# Tuning a nanobody against a bacterial DUF86 protein

The nanobody covers a patch of helices and a connecting loop on a bacterial DUF86 domain-containing protein. This surface mixes hydrophobic side chains with polar and charged ones.

Target sequence: MNSKTLRVPDYLGHILQAIDRIQAYTDQASKQAFVDNAQLQDAVIRNLEIIGEASRNVQLHGPDLIAQHQDIPWSALYAMRNRISHGYWSVDLEIVWTVVQRDLPDLRVQLQSLVSQLKA

Starting nanobody: QVQLQESGGGLVQPGGSLRLSCAASGFTSSVFTYSWVRQAPGEGREWVSFIDTVSGIIYYADSVKGRFTIARDNVKNTLYLLMDSLKSDDTAVYYCAKTQPEGLDRPKIYWGQGTQVTVSS

A model of the two together, with the target as the first chain:
Amino acid sequence: MNSKTLRVPDYLGHILQAIDRIQAYTDQASKQAFVDNAQLQDAVIRNLEIIGEASRNVQLHGPDLIAQHQDIPWSALYAMRNRISHGYWSVDLEIVWTVVQRDLPDLRVQLQSLVSQLKA
Amino acid sequence: QVQLQESGGGLVQPGGSLRLSCAASGFTSSVFTYSWVRQAPGEGREWVSFIDTVSGIIYYADSVKGRFTIARDNVKNTLYLLMDSLKSDDTAVYYCAKTQPEGLDRPKIYWGQGTQVTVSS
């Protein structure tokens, strides 16, 4: 059996790619345009789910890394995915927009720095 | 006001056991992680163990695996570290730490004052 075993840098890459997609999708969009566009909402929300699930996989496969980087919101990213699955985020687009505009850029910087450290 | 108070430290002989407790008060929202962190003399802080309440993952540092057990009593809102087969290298100040959600910003980590564990013959 040939396993396609993903490693922690692969999961970190999945998070970064999903952030980049969200940023591209929402580039030049206003908050009102986001609230009025169900296709855009679905595309953003799908990528938030990817971020959360990949964060759990980092925790499962690299718990030593998690211990060393407690300043990165690993648990909150997975909690976000769980809230989306329970319908909480789909009814509160204000929170989704805030996450996209405020939180994801900071997370991207943190994760890019971590990925650079792992390649060193 | 979040407050964490450790207890149960002391002097113990090698091979002995201790149970550390961390009582929490003032939490008004969910706690995402519960941690024990230690600092030996002249060393940096080491994450000994944590419980991630979202993912269910429990972590132990290699140095304590099989000897230490992290446990939580939700009714008493108390975190424990059960330490067996203690060695002199376990001598340190042990801190309880908890995180609370702040959206997806950097986690806010709350620390206790620490309790001294000394293992010597």

All structures and outcomes here come from computation, with no experiment behind them. Numbering is sequential along each chain, and residues belong to the binder unless marked as the target's. Each round mutates the running best, initially the starting nanobody, and is judged against it.

## Round 1: p.Ile109Ser

Ile109, in the CDR3 loop, only grazes target Gln70. Does a small, polar serine suit this spot?

Result: The mutation is predicted to be deleterious. Ser109 makes no lasting contact, and the nanobody shifts, losing the hydrogen bond from Ser55 to target Gln59. Isoleucine may help position the loop.

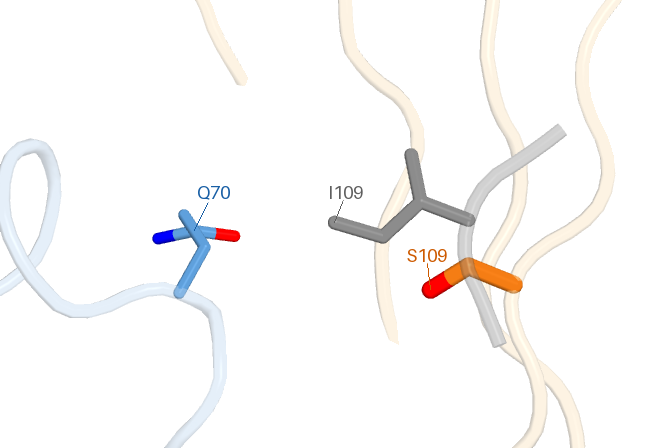
p.Ile109Ser beside target Gln70, with the old side chain gray, the new one orange and target residues blue. In every panel, a dashed line is a polar contact in that particular model; some don't hold up in repeat predictions, and the text doesn't count them.

## Round 2: p.Arg106Tyr

Arg106 in CDR3 forms a salt bridge with target Asp71 and rests against target Gln110. Can tyrosine take its place?

Result: The variant is expected to be a much weaker binder. It cannot be placed reliably on the target, plausibly because a neutral ring cannot supply the charge pairing.

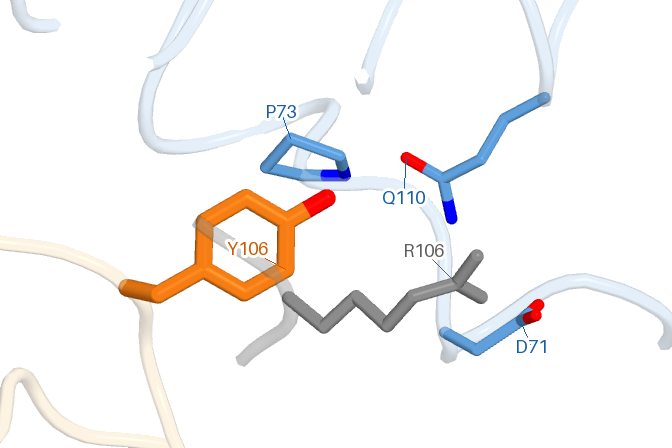
p.Arg106Tyr, overlaid on the earlier pose, with target Asp71, Pro73 and Gln110.

## Round 3: p.Ile109Met

What happens when Ile109, at the fringe of target Gln70, becomes a flexible, unbranched methionine?

Result: The calculation strongly disfavors it. No dependable binding arrangement emerges. So slight an original contact cannot explain this, though branching may matter to the loop's shape.

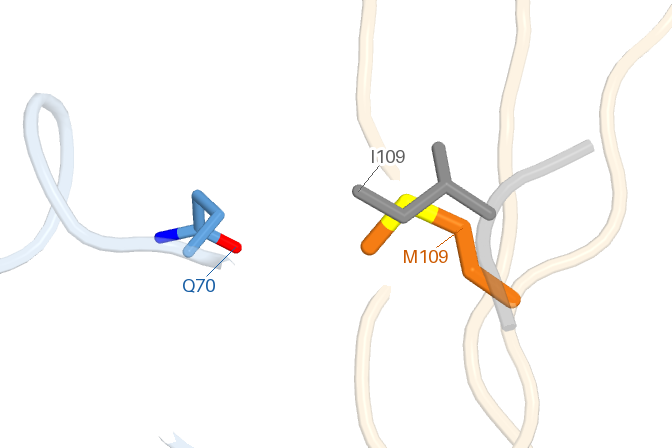
p.Ile109Met with target Gln70.

## Round 4: p.Asp105Arg

Asp105 in CDR3 sits near target Asp103 and Asp106, which share its negative charge. What does reversing that charge do?

Result: The mutation is expected to enhance affinity and joins the running best. Arg105 has its own like-charged neighbor, target Arg102, but relief of the acidic repulsion probably outweighs this. Val31 and Thr33 also gain contact with target Ser75, while Arg106 leaves target Gln110.

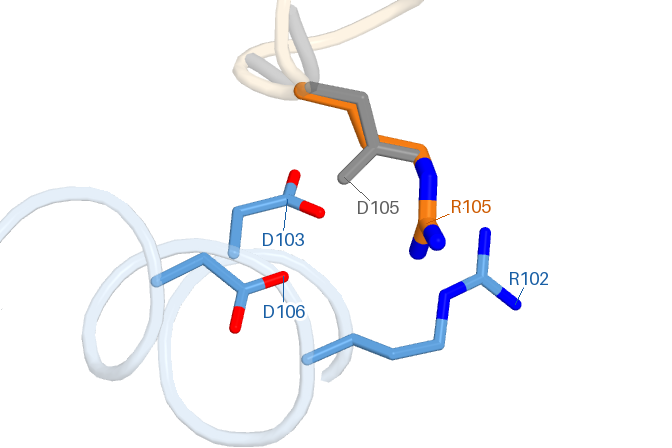
p.Asp105Arg with target Arg102, Asp103 and Asp106.

## Round 5: p.Pro107Gly

Pro107 in CDR3 nestles against the target's loop at Asp71, Ile72 and Pro73. How does glycine fare there?

Result: It is predicted to be very harmful. Gly107 makes a backbone hydrogen bond with target Asp71, but the ring's packing and the Arg106 salt bridge disappear. Proline's rigidity likely holds its neighbor in place.

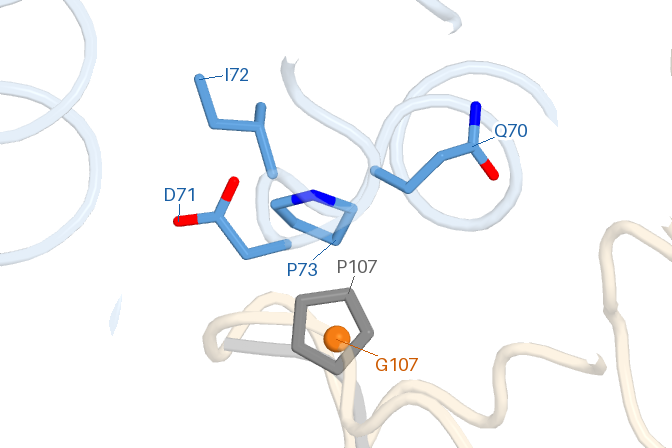
p.Pro107Gly with target Gln70, Asp71, Ile72 and Pro73.

## Round 6: p.Ile109Leu

Ile109 still just brushes target Gln70. What about its isomer, leucine?

Result: The swap is predicted to be neutral and is not kept. Leu109 has no persistent target contact. Taken with serine and methionine, this suggests a structural role for a branched hydrophobic side chain.

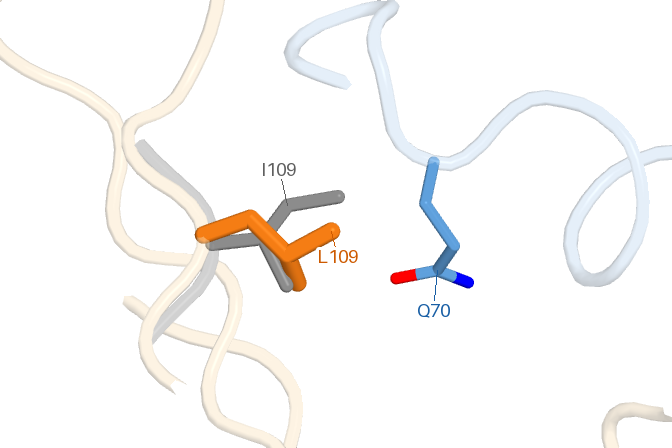
p.Ile109Leu with target Gln70.

## Round 7: p.Ser55Trp

Ser55 in CDR2 hydrogen-bonds to target Gln59 and lies against target Tyr78. Does tryptophan suit these neighbors?

Result: A large drop in affinity is expected. The nanobody's placement becomes uncertain, perhaps because the bulky indole cannot fit where serine does.

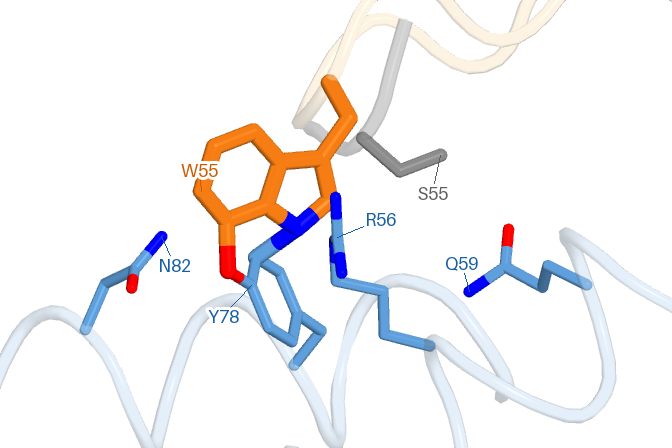
p.Ser55Trp with target Arg56, Gln59, Tyr78 and Asn82.

## Round 8: p.Asp52Tyr

Asp52 in CDR2 sits against target Ser75 and hydrogen-bonds to it. Can tyrosine do that job?

Result: The mutation is predicted to be severely deleterious. No convincing complex forms in the model. Tyrosine removes the charge and probably crowds a close polar contact.

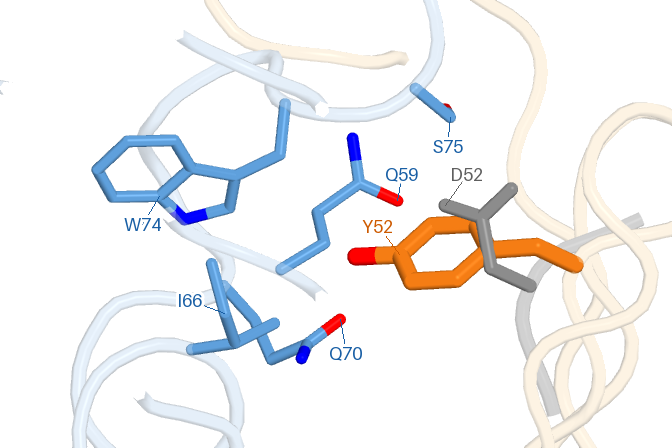
p.Asp52Tyr with target Gln59, Ile66, Gln70, Trp74 and Ser75.

## Round 9: p.Pro101Ser

Pro101 in CDR3 leans on target Ala76. What follows when serine replaces the ring?

Result: Serine is predicted to be beneficial and is carried forward. It only skims target Pro73 and Ala76, and Thr33 and Val54 lose contacts with target Ser75. The contacts do not explain the gain; a less constrained backbone might.

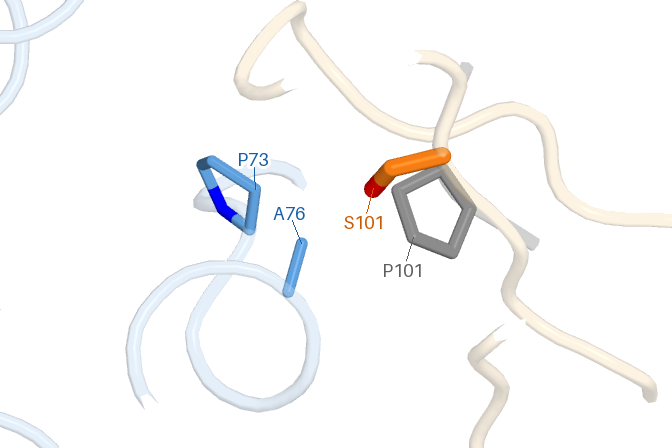
p.Pro101Ser with target Pro73 and Ala76.

## Round 10: p.Asp52Asn

Asp52 retains its hydrogen bond to target Ser75. Will asparagine, similar in shape but uncharged, serve?

Result: This variant is expected to be a weaker binder. Asn52 keeps that bond and adds one to target Gln59, which loses its bond to Ser55. Hydrogen bonding alone seems insufficient, so the charge may matter.

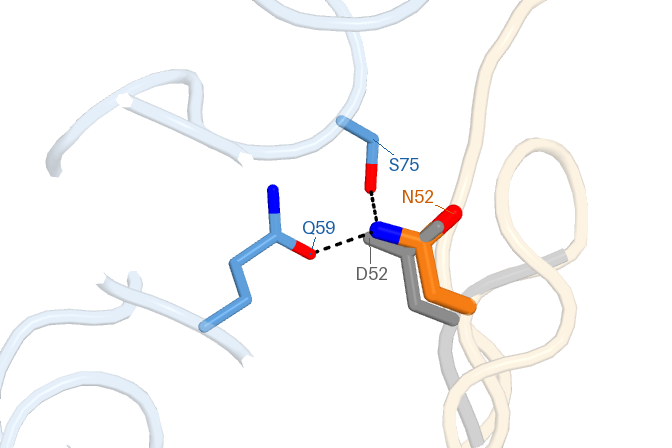
p.Asp52Asn with target Gln59 and Ser75.

## Round 11: p.Val54Phe

Val54 in CDR2 touches Tyr78 and Ala79 on a target helix. What does a larger, aromatic side chain bring?

Result: It is predicted to be harmless, with no advantage, so valine stays. Phe54 also reaches target Asn82, but Ser55 loses its bond to target Gln59, possibly offsetting the gain.

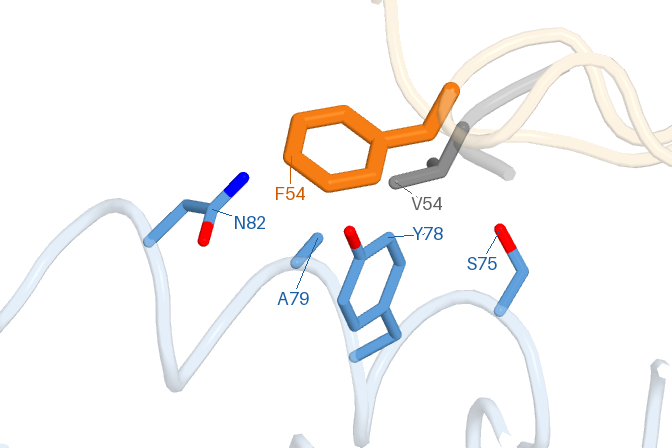
p.Val54Phe with target Ser75, Tyr78, Ala79 and Asn82.

## Round 12: p.Gly103Tyr

Gly103 in CDR3 makes only glancing contact with target Ala76, Arg102 and Asp103. Does adding a ring matter?

Result: The calculation neither favors nor disfavors it, and glycine remains. Tyr103 meets target Ile95 and Val99, and Glu102 pairs with target Arg102, yet these contacts apparently add little.

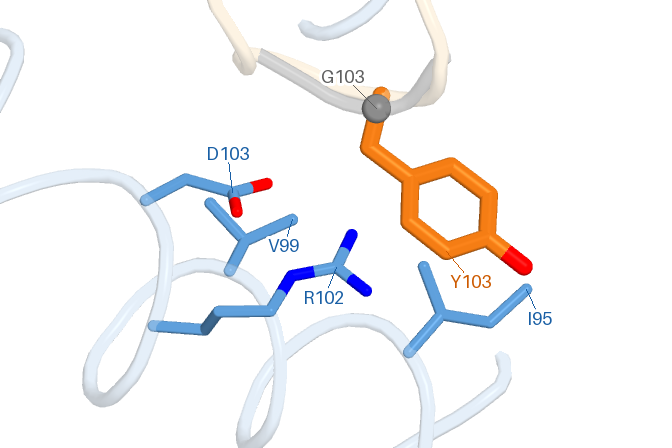
p.Gly103Tyr with target Ile95, Val99, Arg102 and Asp103.

## Round 13: p.Val54Trp

How does tryptophan compare with Val54 against target Tyr78 and Ala79?

Result: Affinity is expected to stay about level, and valine is retained. Trp54 extends to target Asn82, while Val31 loses touch with target Ala76. The position seems to have room for bulk without rewarding it.

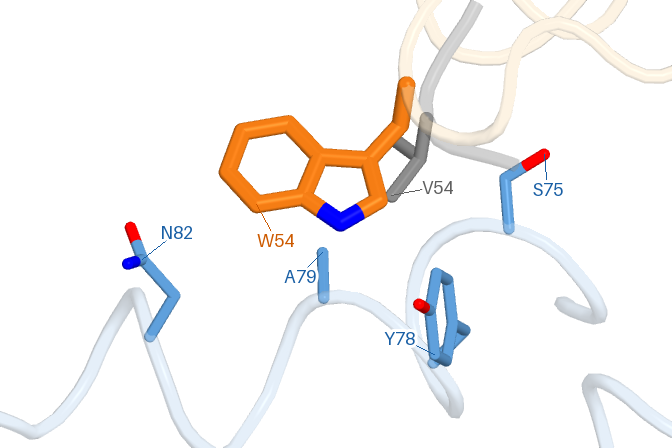
p.Val54Trp with target Ser75, Tyr78, Ala79 and Asn82.

## Round 14: p.Asp52His

Histidine can donate or accept hydrogen bonds. Can it replace Asp52 as the partner of target Ser75?

Result: The calculation disfavors it. His52 bonds to target Gln59 instead, while Ser55 loses its bond to that residue and Thr99 its bond to target Gln70. The ring appears to disturb the polar network.

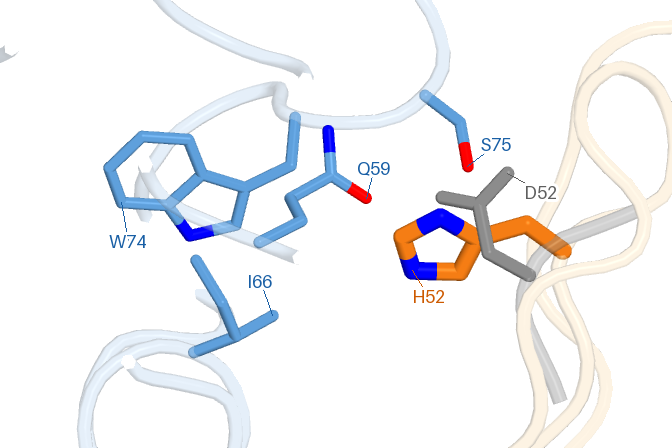
p.Asp52His with target Gln59, Ile66, Trp74 and Ser75.

## Round 15: p.Phe32Gly

In the running best, Phe32 of CDR1 scarcely reaches target Ser75. What if its side chain goes entirely?

Result: The change is predicted to be helpful and enters the running best. The Gly32 backbone hydrogen-bonds to target Ser75, perhaps because glycine allows a closer approach. Elsewhere, Glu102 gains a salt bridge with target Arg102, and Thr99 loses its bond to target Gln70.

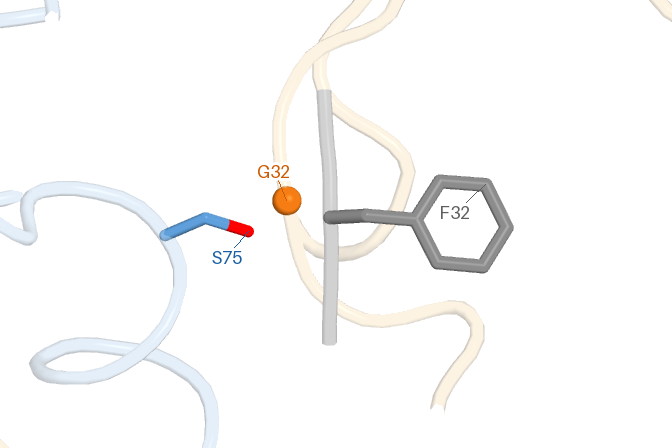
p.Phe32Gly with target Ser75.

## Round 16: p.Pro107Val

Can valine, similar in size, stand in for Pro107 against target Asp71, Ile72 and Pro73?

Result: It is expected to reduce affinity. Val107 covers the same residues and Arg105 pairs with target Asp103, but Arg106 loses its hold on target Asp71 and Gln110. As with glycine, the cost probably comes through that neighbor.

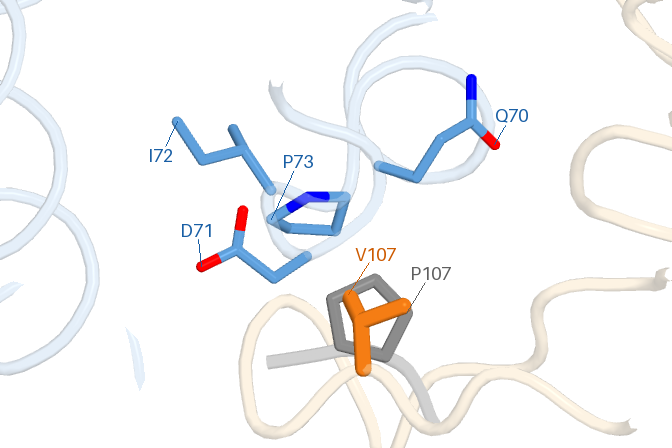
p.Pro107Val with target Gln70, Asp71, Ile72 and Pro73.

## Round 17: p.Asp52Ala

What comes of trimming Asp52, still bonded to target Ser75, down to alanine?

Result: The mutation is predicted to be harmful. Ala52 makes only faint contact with target Gln59 and Ser75. With other contacts unchanged, the missing carboxylate is the likely cause.

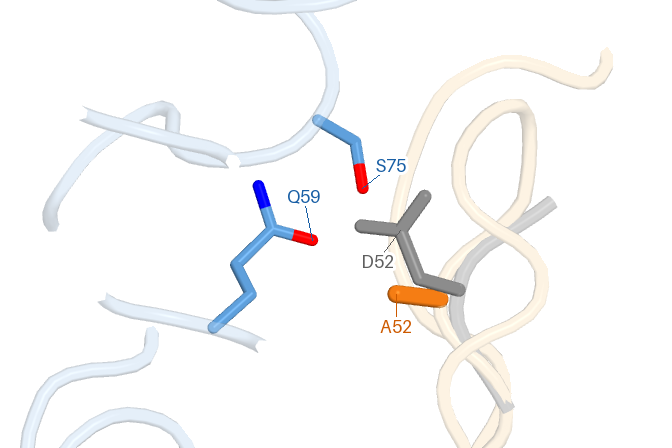
p.Asp52Ala with target Gln59 and Ser75.

## Round 18: p.Gly103Arg

Gly103 lies just within reach of target Ala76, Arg102 and Asp103. How does a long, positive side chain do?

Result: Arginine is predicted to be neutral and is not adopted. It contacts target Thr98 and Val99 and forms a salt bridge with target Asp103. Glu102 loses its bridge to target Arg102, so the changes may cancel.

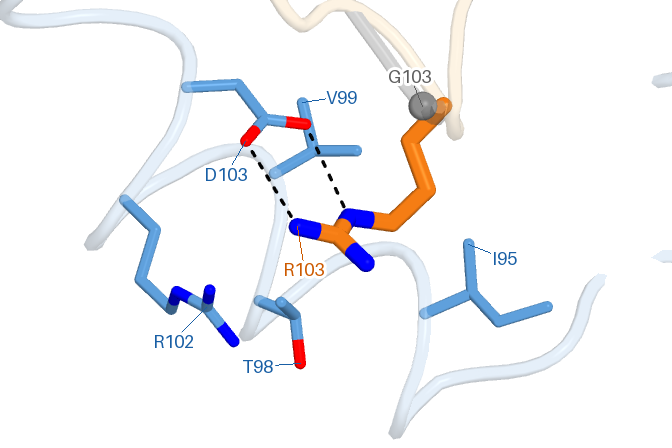
p.Gly103Arg with target Ile95, Thr98, Val99, Arg102 and Asp103.

## The final design: p.Phe32Gly/p.Pro101Ser/p.Asp105Arg

The best design overall carries these three mutations and is expected to be a much stronger binder than the start.

Final sequence: QVQLQESGGGLVQPGGSLRLSCAASGFTSSVGTYSWVRQAPGEGREWVSFIDTVSGIIYYADSVKGRFTIARDNVKNTLYLLMDSLKSDDTAVYYCAKTQSEGLRRPKIYWGQGTQVTVSS

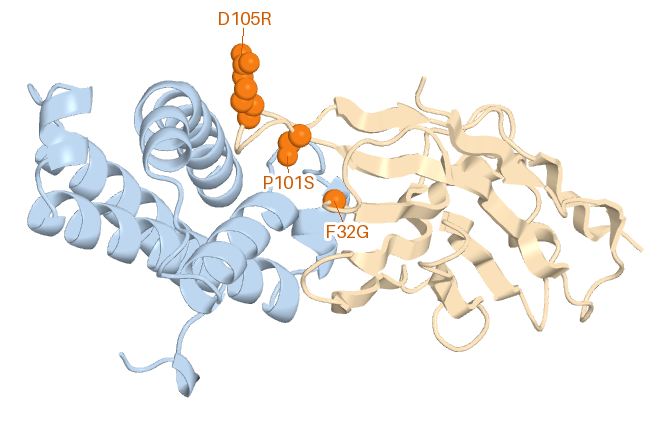
The final complex, with the target pale blue, the binder pale orange and side chains that differ from the start as orange spheres.

## What this target wants

At the target's loop, the predictions favor Arg106 paired with target Asp71, supported by a rigid Pro107. Near target Asp103 and Asp106, they prefer arginine to aspartate at binder position 105. In CDR2 they favor compact polar residues: Asp52 over every replacement tried, and Ser55 over tryptophan. Phe50, Ile57, Tyr59 and Leu104 supply modelled packing against the target's helices, though no round tests them.

Loop shape also appears to count, with the calculation favoring glycine at binder position 32, serine at 101 and a branched hydrophobic residue at 109. Larger side chains at 54 and 103 add contacts without predicted benefit. The predictions argue against bulky rings at 52 and 55, serine or methionine at 109, and changes that break the Arg106 salt bridge.